How changes in an antibody Fv alter its predicted binding to an AMED_5909 family protein

The antibody covers a patch of the target built from neighbouring helices and the loop that links two of them. The helices offer greasy side chains interspersed with arginines and a few acids, and the loop is rich in proline and glycine. The target is an AMED_5909 family protein from Actinokineospora, and the sequence shown may be only one domain of it. Structures and binding effects alike are predictions here; nothing has been measured.

Target: MKKVKEPRTLAEAHELLSPLCPGQDRPLAERLAFYRRSVQVYERIAEIDRAHHHEALYWVGRERAKAEEIEGRIRQQREVSGRVDSAG

Starting Fv, VH then VL: VH: EVQLLESGPELVRLGASVKVSCKASGYTFIDHDMYWVKQSHGKSLEWIGYIFPYIDDTSYNQKFKGKATLTVDKSSSTAFMHLNSLTSEDSAVYYCARIETFSLEGPLRSYWGQGTSVTVSS VL: DIVMTQAAPSVPVTPGESVSISCRSSKSLVDSKGNNRLYWFLQRPGQSPQLLIYRASNRGSGVPDRFSGSGSGTAFTLRISKVEAEDVGVYYCMQLVEPPYTFGGGTKLDVK

Here is the predicted structure of the unmutated complex.
């Protein structure tokens, strides 16, 4: 049994995350969990892998957008329900 | 530490209904699917379905559609399974479970309730 | 529905021996990203199931090294080396590639 080492470079982050990235066929809970964690990993890489700071920030944005897409669908459902409840 | 605590044993009559509860603690309840699993005496495990509490999204085994209804109370971090129109075939132990599918913190775990025995009497 | 088959309902074993438990599926368990979504669980007498192996070959948290998983696609094996008395129970494979998620019928490890 092997504990996963925290990546210290952008390349190491890609090697860690790429094989774990779920396809669109996976449940929403699994997908949201992956993208939220992926954002955290790339945020740390942006701080510690100085040579790749801007590239790491690009990946933060990309992964955050995927997480927000899932979260946004939830917020839209809540807004529709909230408007119905308020009108009622 | 993650814990799932189910409600106690139920002895119920044919045709009645029962609601099994599963109180979760030690994690952010709405972020993870909650599975429900049936184990009839001397038989294998059967997946009933799961609920994603974040949006109340459910997925049911077709065998249990119309029999089981999964809900949650987010404020109490509690999942519920309602079984209607009980027959002797519904007598079983019912588990709630959180089965991890992703983690960067280490090897995956599963967390199971202690099981709720439902006995349907004629 | 994906049918999960564990051909042996029971396997007798003497403590210290190694044993293999087979699981076959009616359809490939490889997801869209190439991961085998096959899990192994142990249910000891009177206990809830516990995760042993996830994604065919990865040991769950706290699972001893004597447990190992292998296989891909439609055929999978759980191997237990140097069986101990605490390993008694029923072993289930479960697919998590697509709903409805399904279990094998179980294989009881009968420790003599």
């Amino acid at each position: 049994m092997k504990k996963v080492k925290e990546p210290r470079t952008l390349a190491e982050a890609h090697e860690l995350l790429s094989p774990l990235c779920p396809g669109q066929d996976r449940p929403l809970a699994e997908r949201l969990a992956f993208y939220r964690r992926s954002v955290q990993v790339y945020e740390r890489i942006a701080e510690i892998d100085r040579a790749h700071h801007h590239e790491a920030l690009y990946w933060v944005g990309r992964e955050r957008a995927k997480a927000e897409e899932i979260e946004g669908r939830i917020r839209q459902q809540r807004e529709v329900s909230g408007r119905v409840d308020s009108a009622g | 530490e993650v814990q799932l605590l189910e409600s106690g044993p139920e002895l119920v009559r044919l045709g009645a209904s029962v609601k099994v509860s599963c109180k979760a603690s030690g994690y952010t309840f709405i972020d993870h699917d909650m599975y429900w699993v049936k184990q009839s005496h001397g038989k294998s495990l059967e997946w009933i379905g799961y609920i994603f509490p974040y949006i109340d999204d459910t997925s049911y085994n077709q065998k249990f559609k119309g029999k089981a209804t999964l809900t949650v109370d987010k404020s109490s971090s509690t999942a519920f399974m309602h079984l209607n129109s009980l027959t002797s075939e519904d007598s079983a132990v019912y588990y709630c479970a959180r089965i991890e599918t992703f983690s960067l913190e280490g090897p995956l775990r599963s967390y199971w309730g202690q099981g709720t025995s439902v006995t349907v009497s004629s | 529905d994906i049918v999960m088959t564990q051909a042996a309902p029971s396997v007798p074993v003497t403590p210290g021996e190694s044993v293999s438990i087979s699981c076959r599926s009616s359809k490939s368990l490889v997801d869209s990203k190439g991961n085998n979504r096959l899990y192994w669980f142990l249910q000891r007498p009177g206990q809830s199931p516990q995760l042993l192996i996830y994604r065919a070959s990865n040991r769950g948290s706290g699972v001893p090294d004597r447990f190992s998983g292998s296989g891909s696609g439609t055929a999978f094996t759980l191997r237990i080396s140097k069986v101990e008395a605490e390993d008694v129970g029923v072993y289930y494979c479960m697919q998590l590639v697509e709903p409805p998620y399904t279990f094998g019928g179980g294989t009881k490890l009968d420790v003599k």

In the starting model, VH lies mostly on the helices. VH Phe102 packs against target Leu20, Ala33, Phe34 and Arg37, VH Leu104 sits on target Leu16 and Arg37, and VH Asp31 forms a salt bridge with target Arg36. VL handles the loop: Ser32 hydrogen-bonds to target Asp25, Leu96 and Val97 use their backbones to reach target Arg26, and VL Arg37 pairs with target Glu30.

The first mutant combines VL G60K+Y101P. Gly60 has no steady contact with the target, and Tyr101 only grazes target Pro27. Predicted affinity decreases sharply, and the parent sequence stays as it was. The model no longer settles on a trustworthy pose. Proline lacks tyrosine's aromatic ring and hydroxyl, which may matter, but such sparse contacts do not explain so large a loss.

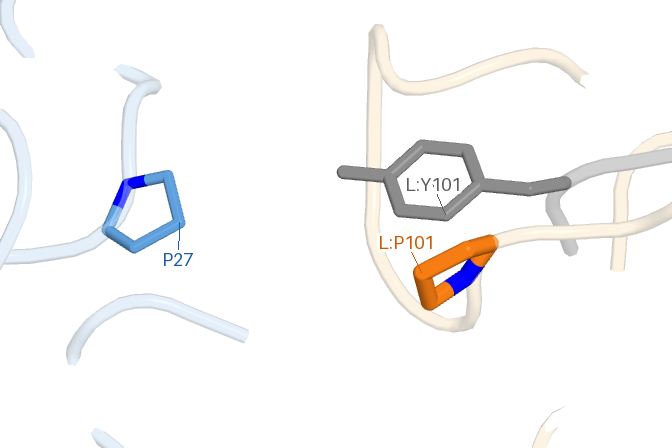
VL Y101P near target Pro27, with the old side chain in gray, the new one in orange and the target in blue. Only one of the repeated predictions is pictured each time, with dashes for its possible hydrogen bonds; the text follows the consensus of the predictions, so the two can differ.

Next comes VL S32Y+P99L. Ser32 hydrogen-bonds to target Asp25 through both backbone and side chain; Pro99 has no steady contact. The pair comes out ahead in the prediction and becomes the parent sequence. Tyr32 now hydrogen-bonds to the backbone of target Cys21 and packs on Pro22 and Gly23, while Leu99 still touches nothing steadily. The larger aromatic surface of tyrosine may help, though the two changes were not separated.

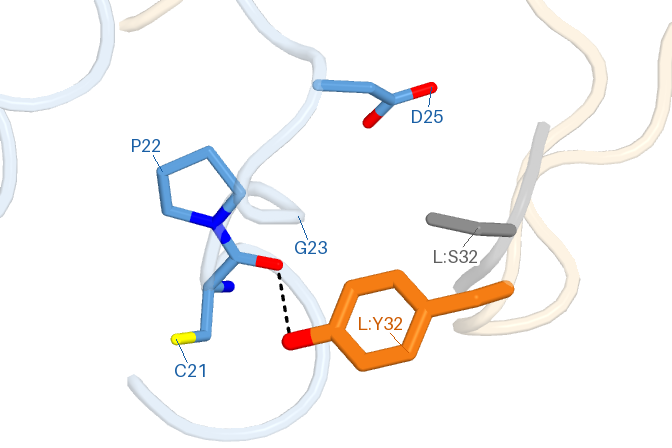
VL S32Y beside target Cys21, Pro22, Gly23 and Asp25.

In VH D33N+Y54K, Asp33 lightly touches target Pro27 and Ala29, and Tyr54 packs on target Ile74. This mutant ranks far worse, so the parent sequence is kept. No reliable pose emerges. Lysine at 54 probably suits this area poorly, since it gives up an aromatic ring and brings positive charge towards a surface that already holds arginines.

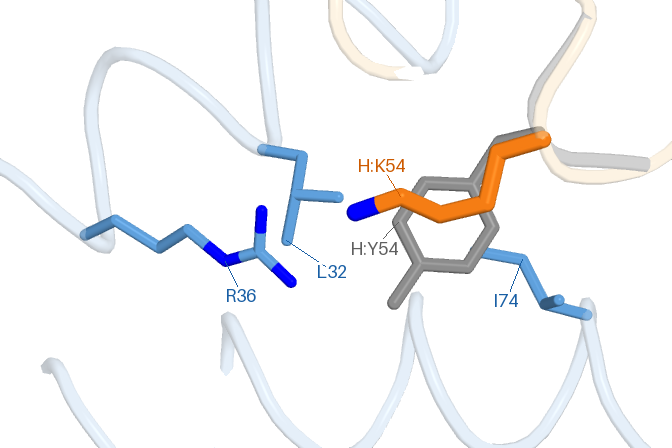
VH Y54K laid onto the earlier design's pose, with target Leu32, Arg36 and Ile74.

VH Y54F+VL Y32H changes two tyrosines: VH Tyr54 on target Ile74, and VL Tyr32 at target Cys21, Pro22 and Gly23. The mutant is predicted to weaken binding, and the parent sequence stands. Phe54 packs on both Leu32 and Ile74, whereas His32 keeps its hydrogen bond to the Cys21 backbone but loses Gly23. The smaller histidine may cover the loop less well, but the cause cannot be assigned to either change.

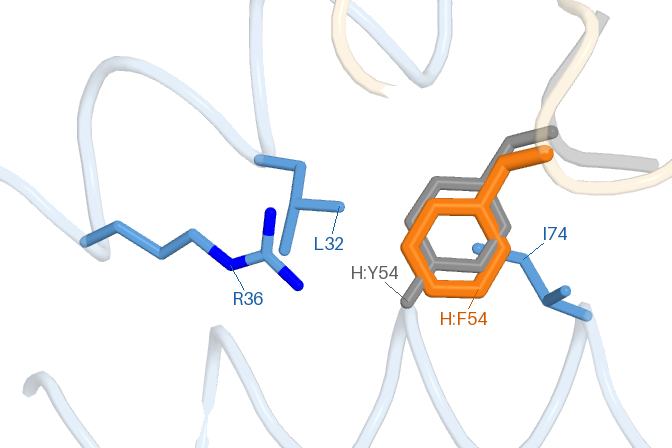
VH Y54F near target Leu32, Arg36 and Ile74.

VH T101L+VL N35K alters two hydrogen-bonding residues: Thr101 bonds to and packs on target Glu30, and Asn35 bonds to the backbone of target Pro19. The change is expected to hurt, and the parent sequence is retained. Leu101 still packs on Glu30 but cannot hydrogen-bond through its side chain, and Lys35 merely brushes Pro19. Losing both polar contacts is a likely reason.

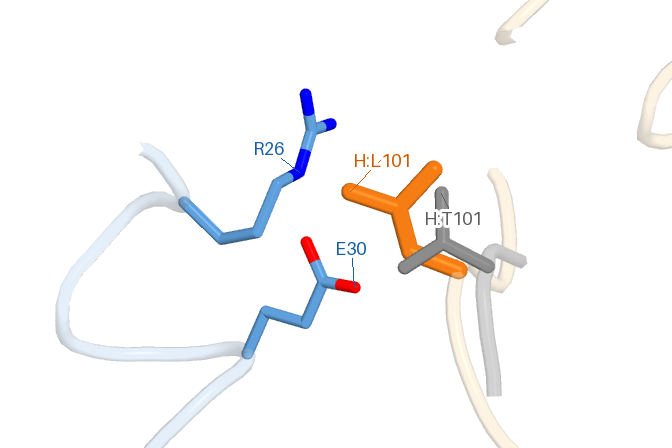
VH T101L near target Arg26 and Glu30.

With VH L104Y+VL Y32W, both positions receive bulkier side chains. Leu104 packs on target Leu16 and Arg37; Tyr32 contacts target Cys21, Pro22 and Gly23. Binding is predicted to weaken greatly, leaving the parent sequence in place. The model finds no dependable pose, perhaps because one or both larger rings do not fit.

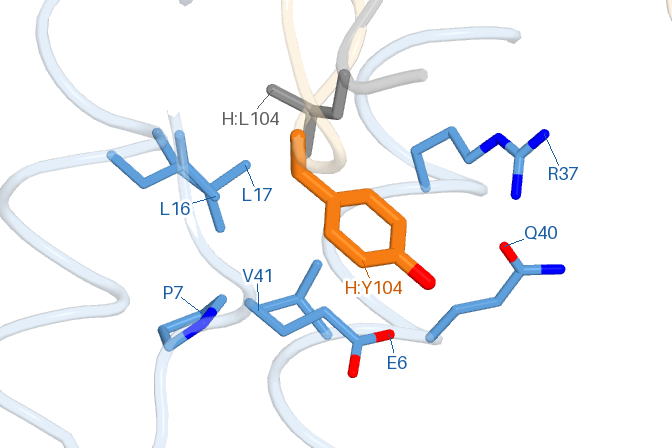
VH L104Y with target Glu6, Pro7, Leu16, Leu17, Arg37, Gln40 and Val41.

VH L108P+VL Y32S comes next. Leu108 has no steady contact, and Tyr32 has the loop contacts just described. The mutant ranks better and is carried forward as the parent sequence, with serine back at VL 32. Ser32 again hydrogen-bonds to target Asp25 through backbone and side chain, and also packs on it. The whole pose shifts: VH Tyr50 moves from target Pro27 to Ala29, and VH Phe52 gains Leu32 and Ala33. Small, polar serine seems to suit Asp25, but Pro108 touches nothing steadily and its share is unknown.

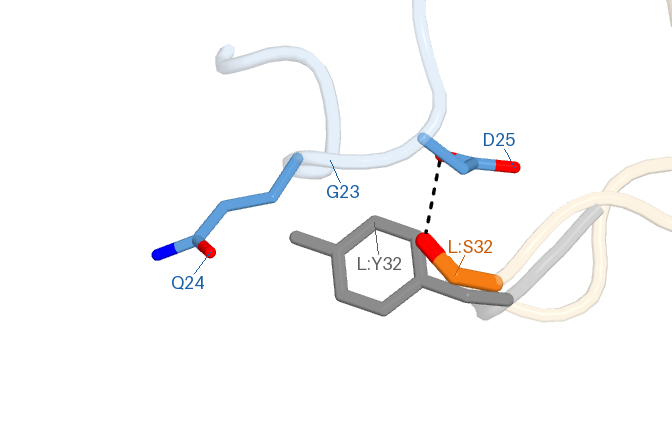
VL Y32S at target Gly23, Gln24 and Asp25, with the old binder laid onto the new pose.

In VH L104S+VL D31W, Leu104 packs on target Leu16 and Arg37, while VL Asp31 barely reaches target Asp25. Predicted affinity falls a long way, and the parent sequence remains. No convincing pose is found. Serine is probably too small and polar to replace leucine's greasy contact, although the tryptophan may also contribute.

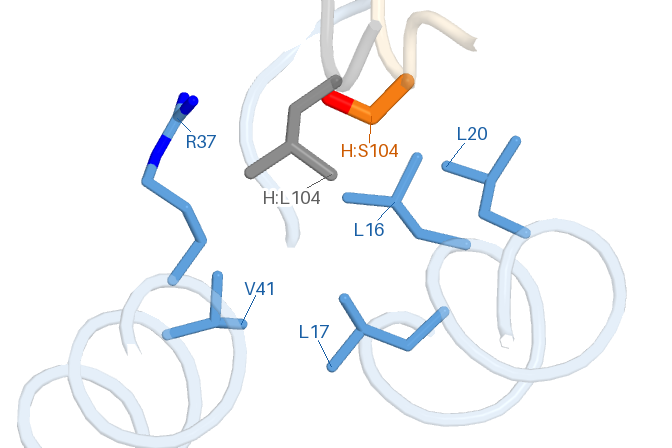
VH L104S laid onto the earlier design's pose, with target Leu16, Leu17, Leu20, Arg37 and Val41.

VL D31L+R37G pairs that same lightly placed aspartate with VL Arg37, which forms a salt bridge with target Glu30 and packs on target Arg26 despite their like charges. The mutant comes out far behind in the prediction; the parent sequence is unchanged. Again the model commits to no pose. Glycine has no side chain to pair with Glu30, a plausible cause of at least part of the loss.

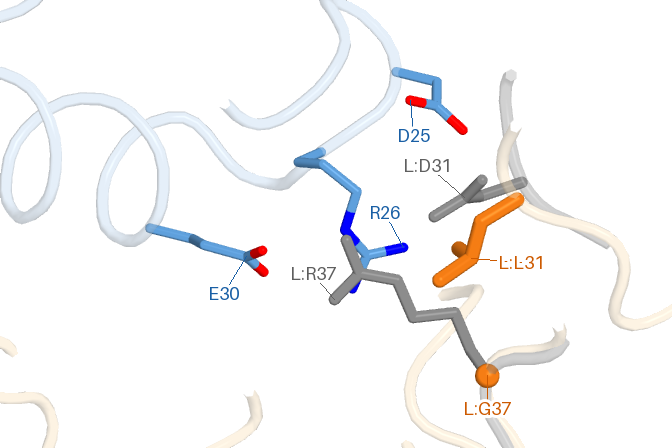
VL R37G and D31L laid onto the earlier design's pose, with target Asp25, Arg26 and Glu30.

VL R37K tests the same arginine alone, keeping its positive charge. It is nonetheless predicted to weaken binding severely, and the parent sequence holds. Lys37 sits near target Arg26, like charge facing like, and shows neither the salt bridge with Glu30 nor the packing on Arg26. Positive charge by itself appears not to be enough here.

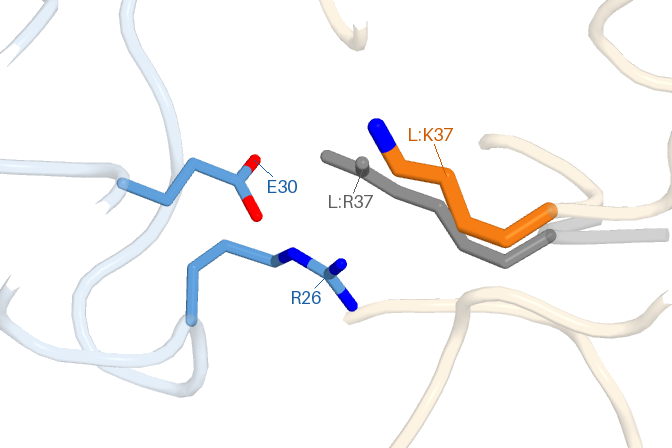
VL R37K near target Arg26 and Glu30.

VH Y54H+F102L alters two aromatic residues. In the current parent sequence, Tyr54 packs on target Leu32, Arg36 and Glu71 and hydrogen-bonds to Glu71, while Phe102 packs on target Leu20 and Phe34. The pair is expected to hurt badly, so neither change is kept. The pose shifts; His54 packs only on Ile74, and Leu102 on Glu30 and Phe34. The smaller side chains probably fill their sites less well, but the two effects are not separated.

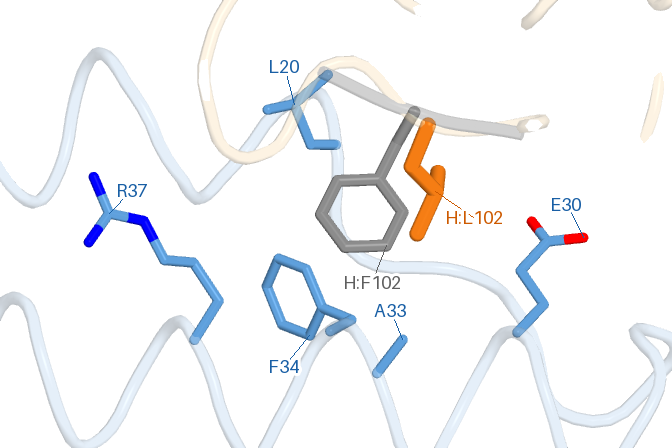
VH F102L with target Leu20, Glu30, Ala33, Phe34 and Arg37.

VH D33T is a single change at a residue with no steady contact in the current model. It is expected to help, and Thr33 enters the parent sequence. The new side chain only grazes target Ala29. So faint a contact does not really explain the gain.

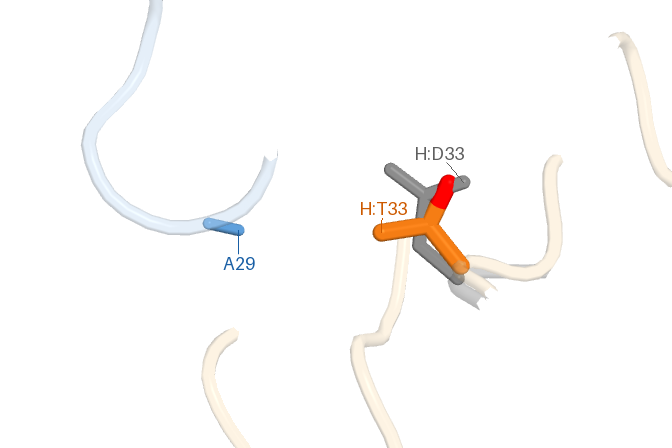
VH D33T near target Ala29.

VH T101F, also alone, replaces a threonine that packs on target Glu30. The mutant ranks far worse, and the parent sequence is kept. The antibody adopts a different pose in which Phe101 barely meets target Arg26. The bulky ring probably does not fit where threonine did.

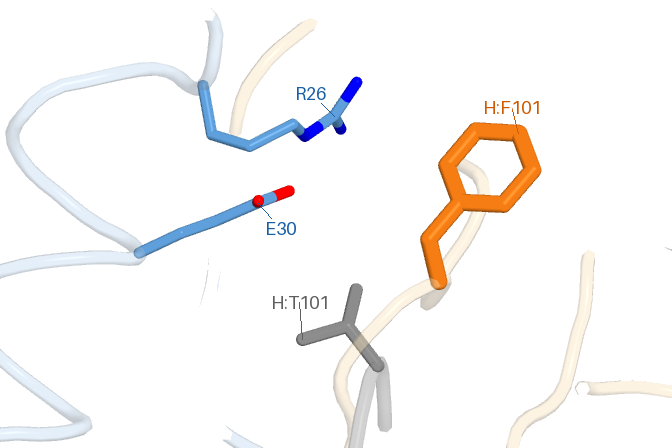
VH T101F near target Arg26 and Glu30.

VL K33L removes a lysine whose side chain hydrogen-bonds to the backbone of target Cys21 and packs on Gly23. Predicted affinity decreases, and the lysine stays in the parent sequence. Leu33 still packs on Gly23, but the hydrogen bond is gone. As a nonpolar side chain cannot replace it, that loss is the likely reason.

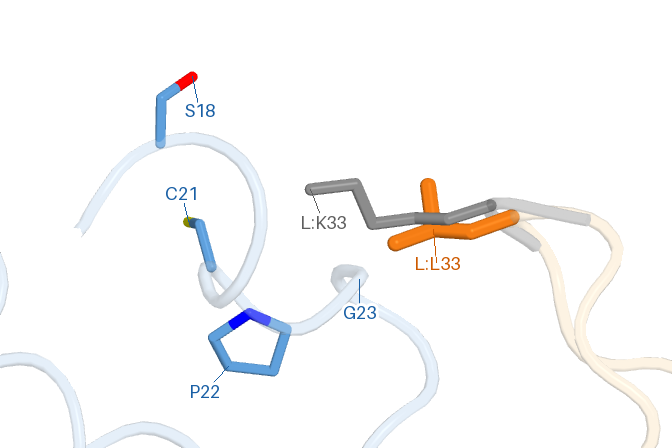
VL K33L near target Ser18, Cys21, Pro22 and Gly23.

VH F52H+L104I affects Phe52, which packs on target Ala29, Leu32 and Ala33, and Leu104, which packs on Leu16 and Arg37. This mutant ranks worse, and the parent sequence goes on unaltered. His52 packs on Pro27 and Ala29, Ile104 on Leu20 and Arg37. The pose shifts, and although Thr33 gains a hydrogen bond to Glu30, VH Asp31 loses its salt bridge with Arg36. That lost charge pairing may weigh most, whichever change causes it.

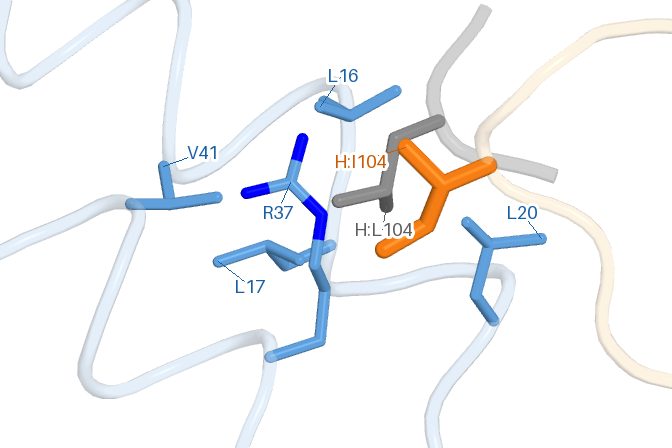
VH L104I with target Leu16, Leu17, Leu20, Arg37 and Val41.

VH Y54N isolates the tyrosine that packs on target Leu32, Arg36 and Glu71 and hydrogen-bonds to Glu71. Binding is predicted to weaken markedly, and Tyr54 remains. Asn54 packs on and hydrogen-bonds to Arg36 only, and the salt bridge between VH Asp31 and Arg36 disappears. Asparagine is probably too small, without an aromatic ring, to cover the same surface.

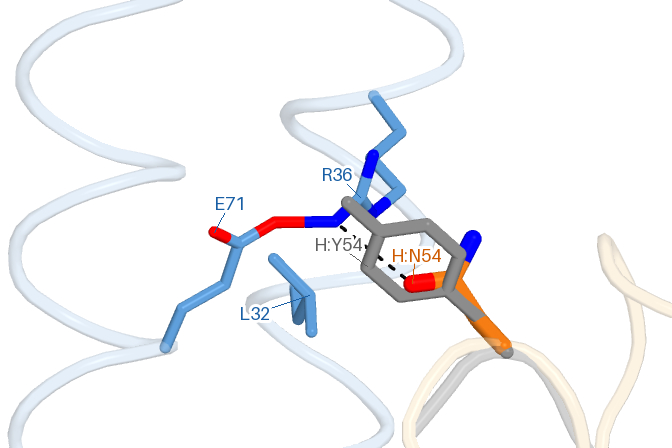
VH Y54N with target Leu32, Arg36 and Glu71.

VH T101V+P107K joins a residue packed on target Glu30 with one that has no steady contact. The prediction hardly moves, and the parent sequence is retained. Val101 still packs on Glu30, and Lys107 remains free of the target. Valine is close to threonine in size, which may be why it is tolerated.

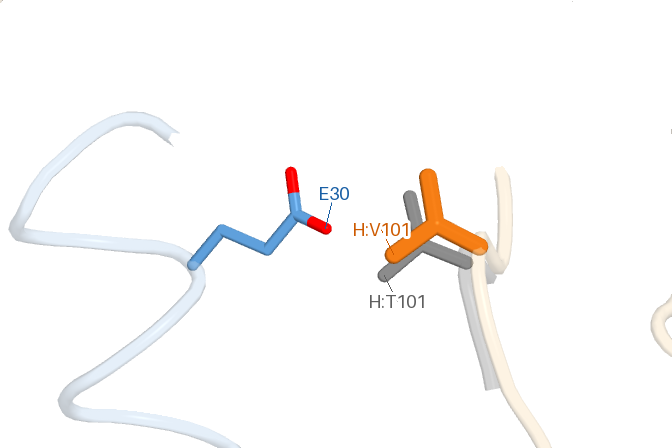
VH T101V near target Glu30.

VH F102L+VL V97P touches Phe102, packed on target Leu20, Ala33, Phe34 and Arg37, and Val97, whose backbone hydrogen-bonds to target Arg26. Predicted affinity drops steeply, so the parent sequence stays. Leu102 keeps only Leu20 and Phe34; Pro97 retains its backbone bond, but VL Tyr101 loses its hydrogen bond to Arg26. The smaller, non-aromatic leucine probably covers less of the helix, though proline may share the blame.

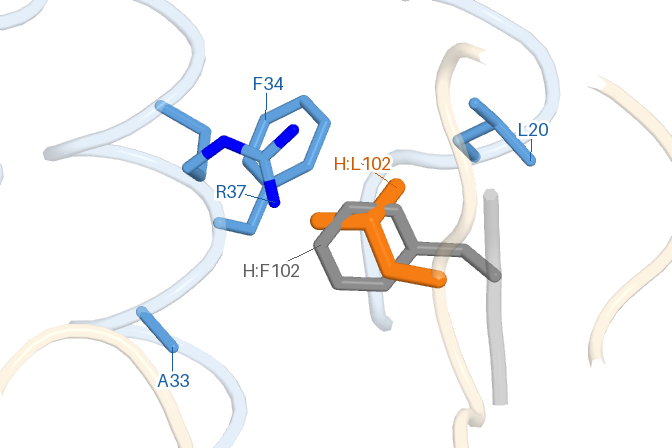
VH F102L with target Leu20, Ala33, Phe34 and Arg37.

The best design is therefore the parent sequence that came from D33T. It differs from the start by VH D33T+L108P and VL P99L, and is predicted to bind far better than the start.

Best Fv, VH then VL: VH: EVQLLESGPELVRLGASVKVSCKASGYTFIDHTMYWVKQSHGKSLEWIGYIFPYIDDTSYNQKFKGKATLTVDKSSSTAFMHLNSLTSEDSAVYYCARIETFSLEGPPRSYWGQGTSVTVSS VL: DIVMTQAAPSVPVTPGESVSISCRSSKSLVDSKGNNRLYWFLQRPGQSPQLLIYRASNRGSGVPDRFSGSGSGTAFTLRISKVEAEDVGVYYCMQLVELPYTFGGGTKLDVK

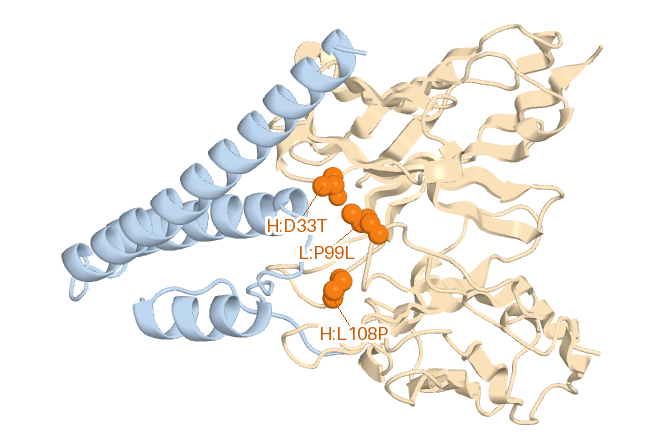
The whole final complex, with the target in pale blue, the antibody in pale orange and the side chains that differ from the start as orange spheres.

For this target, the predictions favor a greasy and aromatic VH surface on the helices, flanked by well-placed charges. VH 54 wants tyrosine: asparagine alone is costly, and lysine, histidine and phenylalanine all appear in weaker mutants, though never alone. VH 102 seems to want phenylalanine and VH 104 leucine, with the caution that their replacements always came with a second change. VH 101 should stay modest in size; threonine serves well, valine seems tolerated, and phenylalanine is best avoided. VH 33 favors threonine over aspartate, for reasons the contacts leave open.

On the loop, VL 37 wants arginine specifically, because even lysine is predicted to fail beside target Glu30. VL 33 wants a lysine that can hydrogen-bond to the Cys21 backbone. VL 32 is less settled: serine and tyrosine both occur in improved designs, while histidine and tryptophan occur only in weaker ones, always alongside another change. Above all, the predictions advise against trading the central aromatic residues for small or charged ones, or giving up the arginine that pairs with Glu30.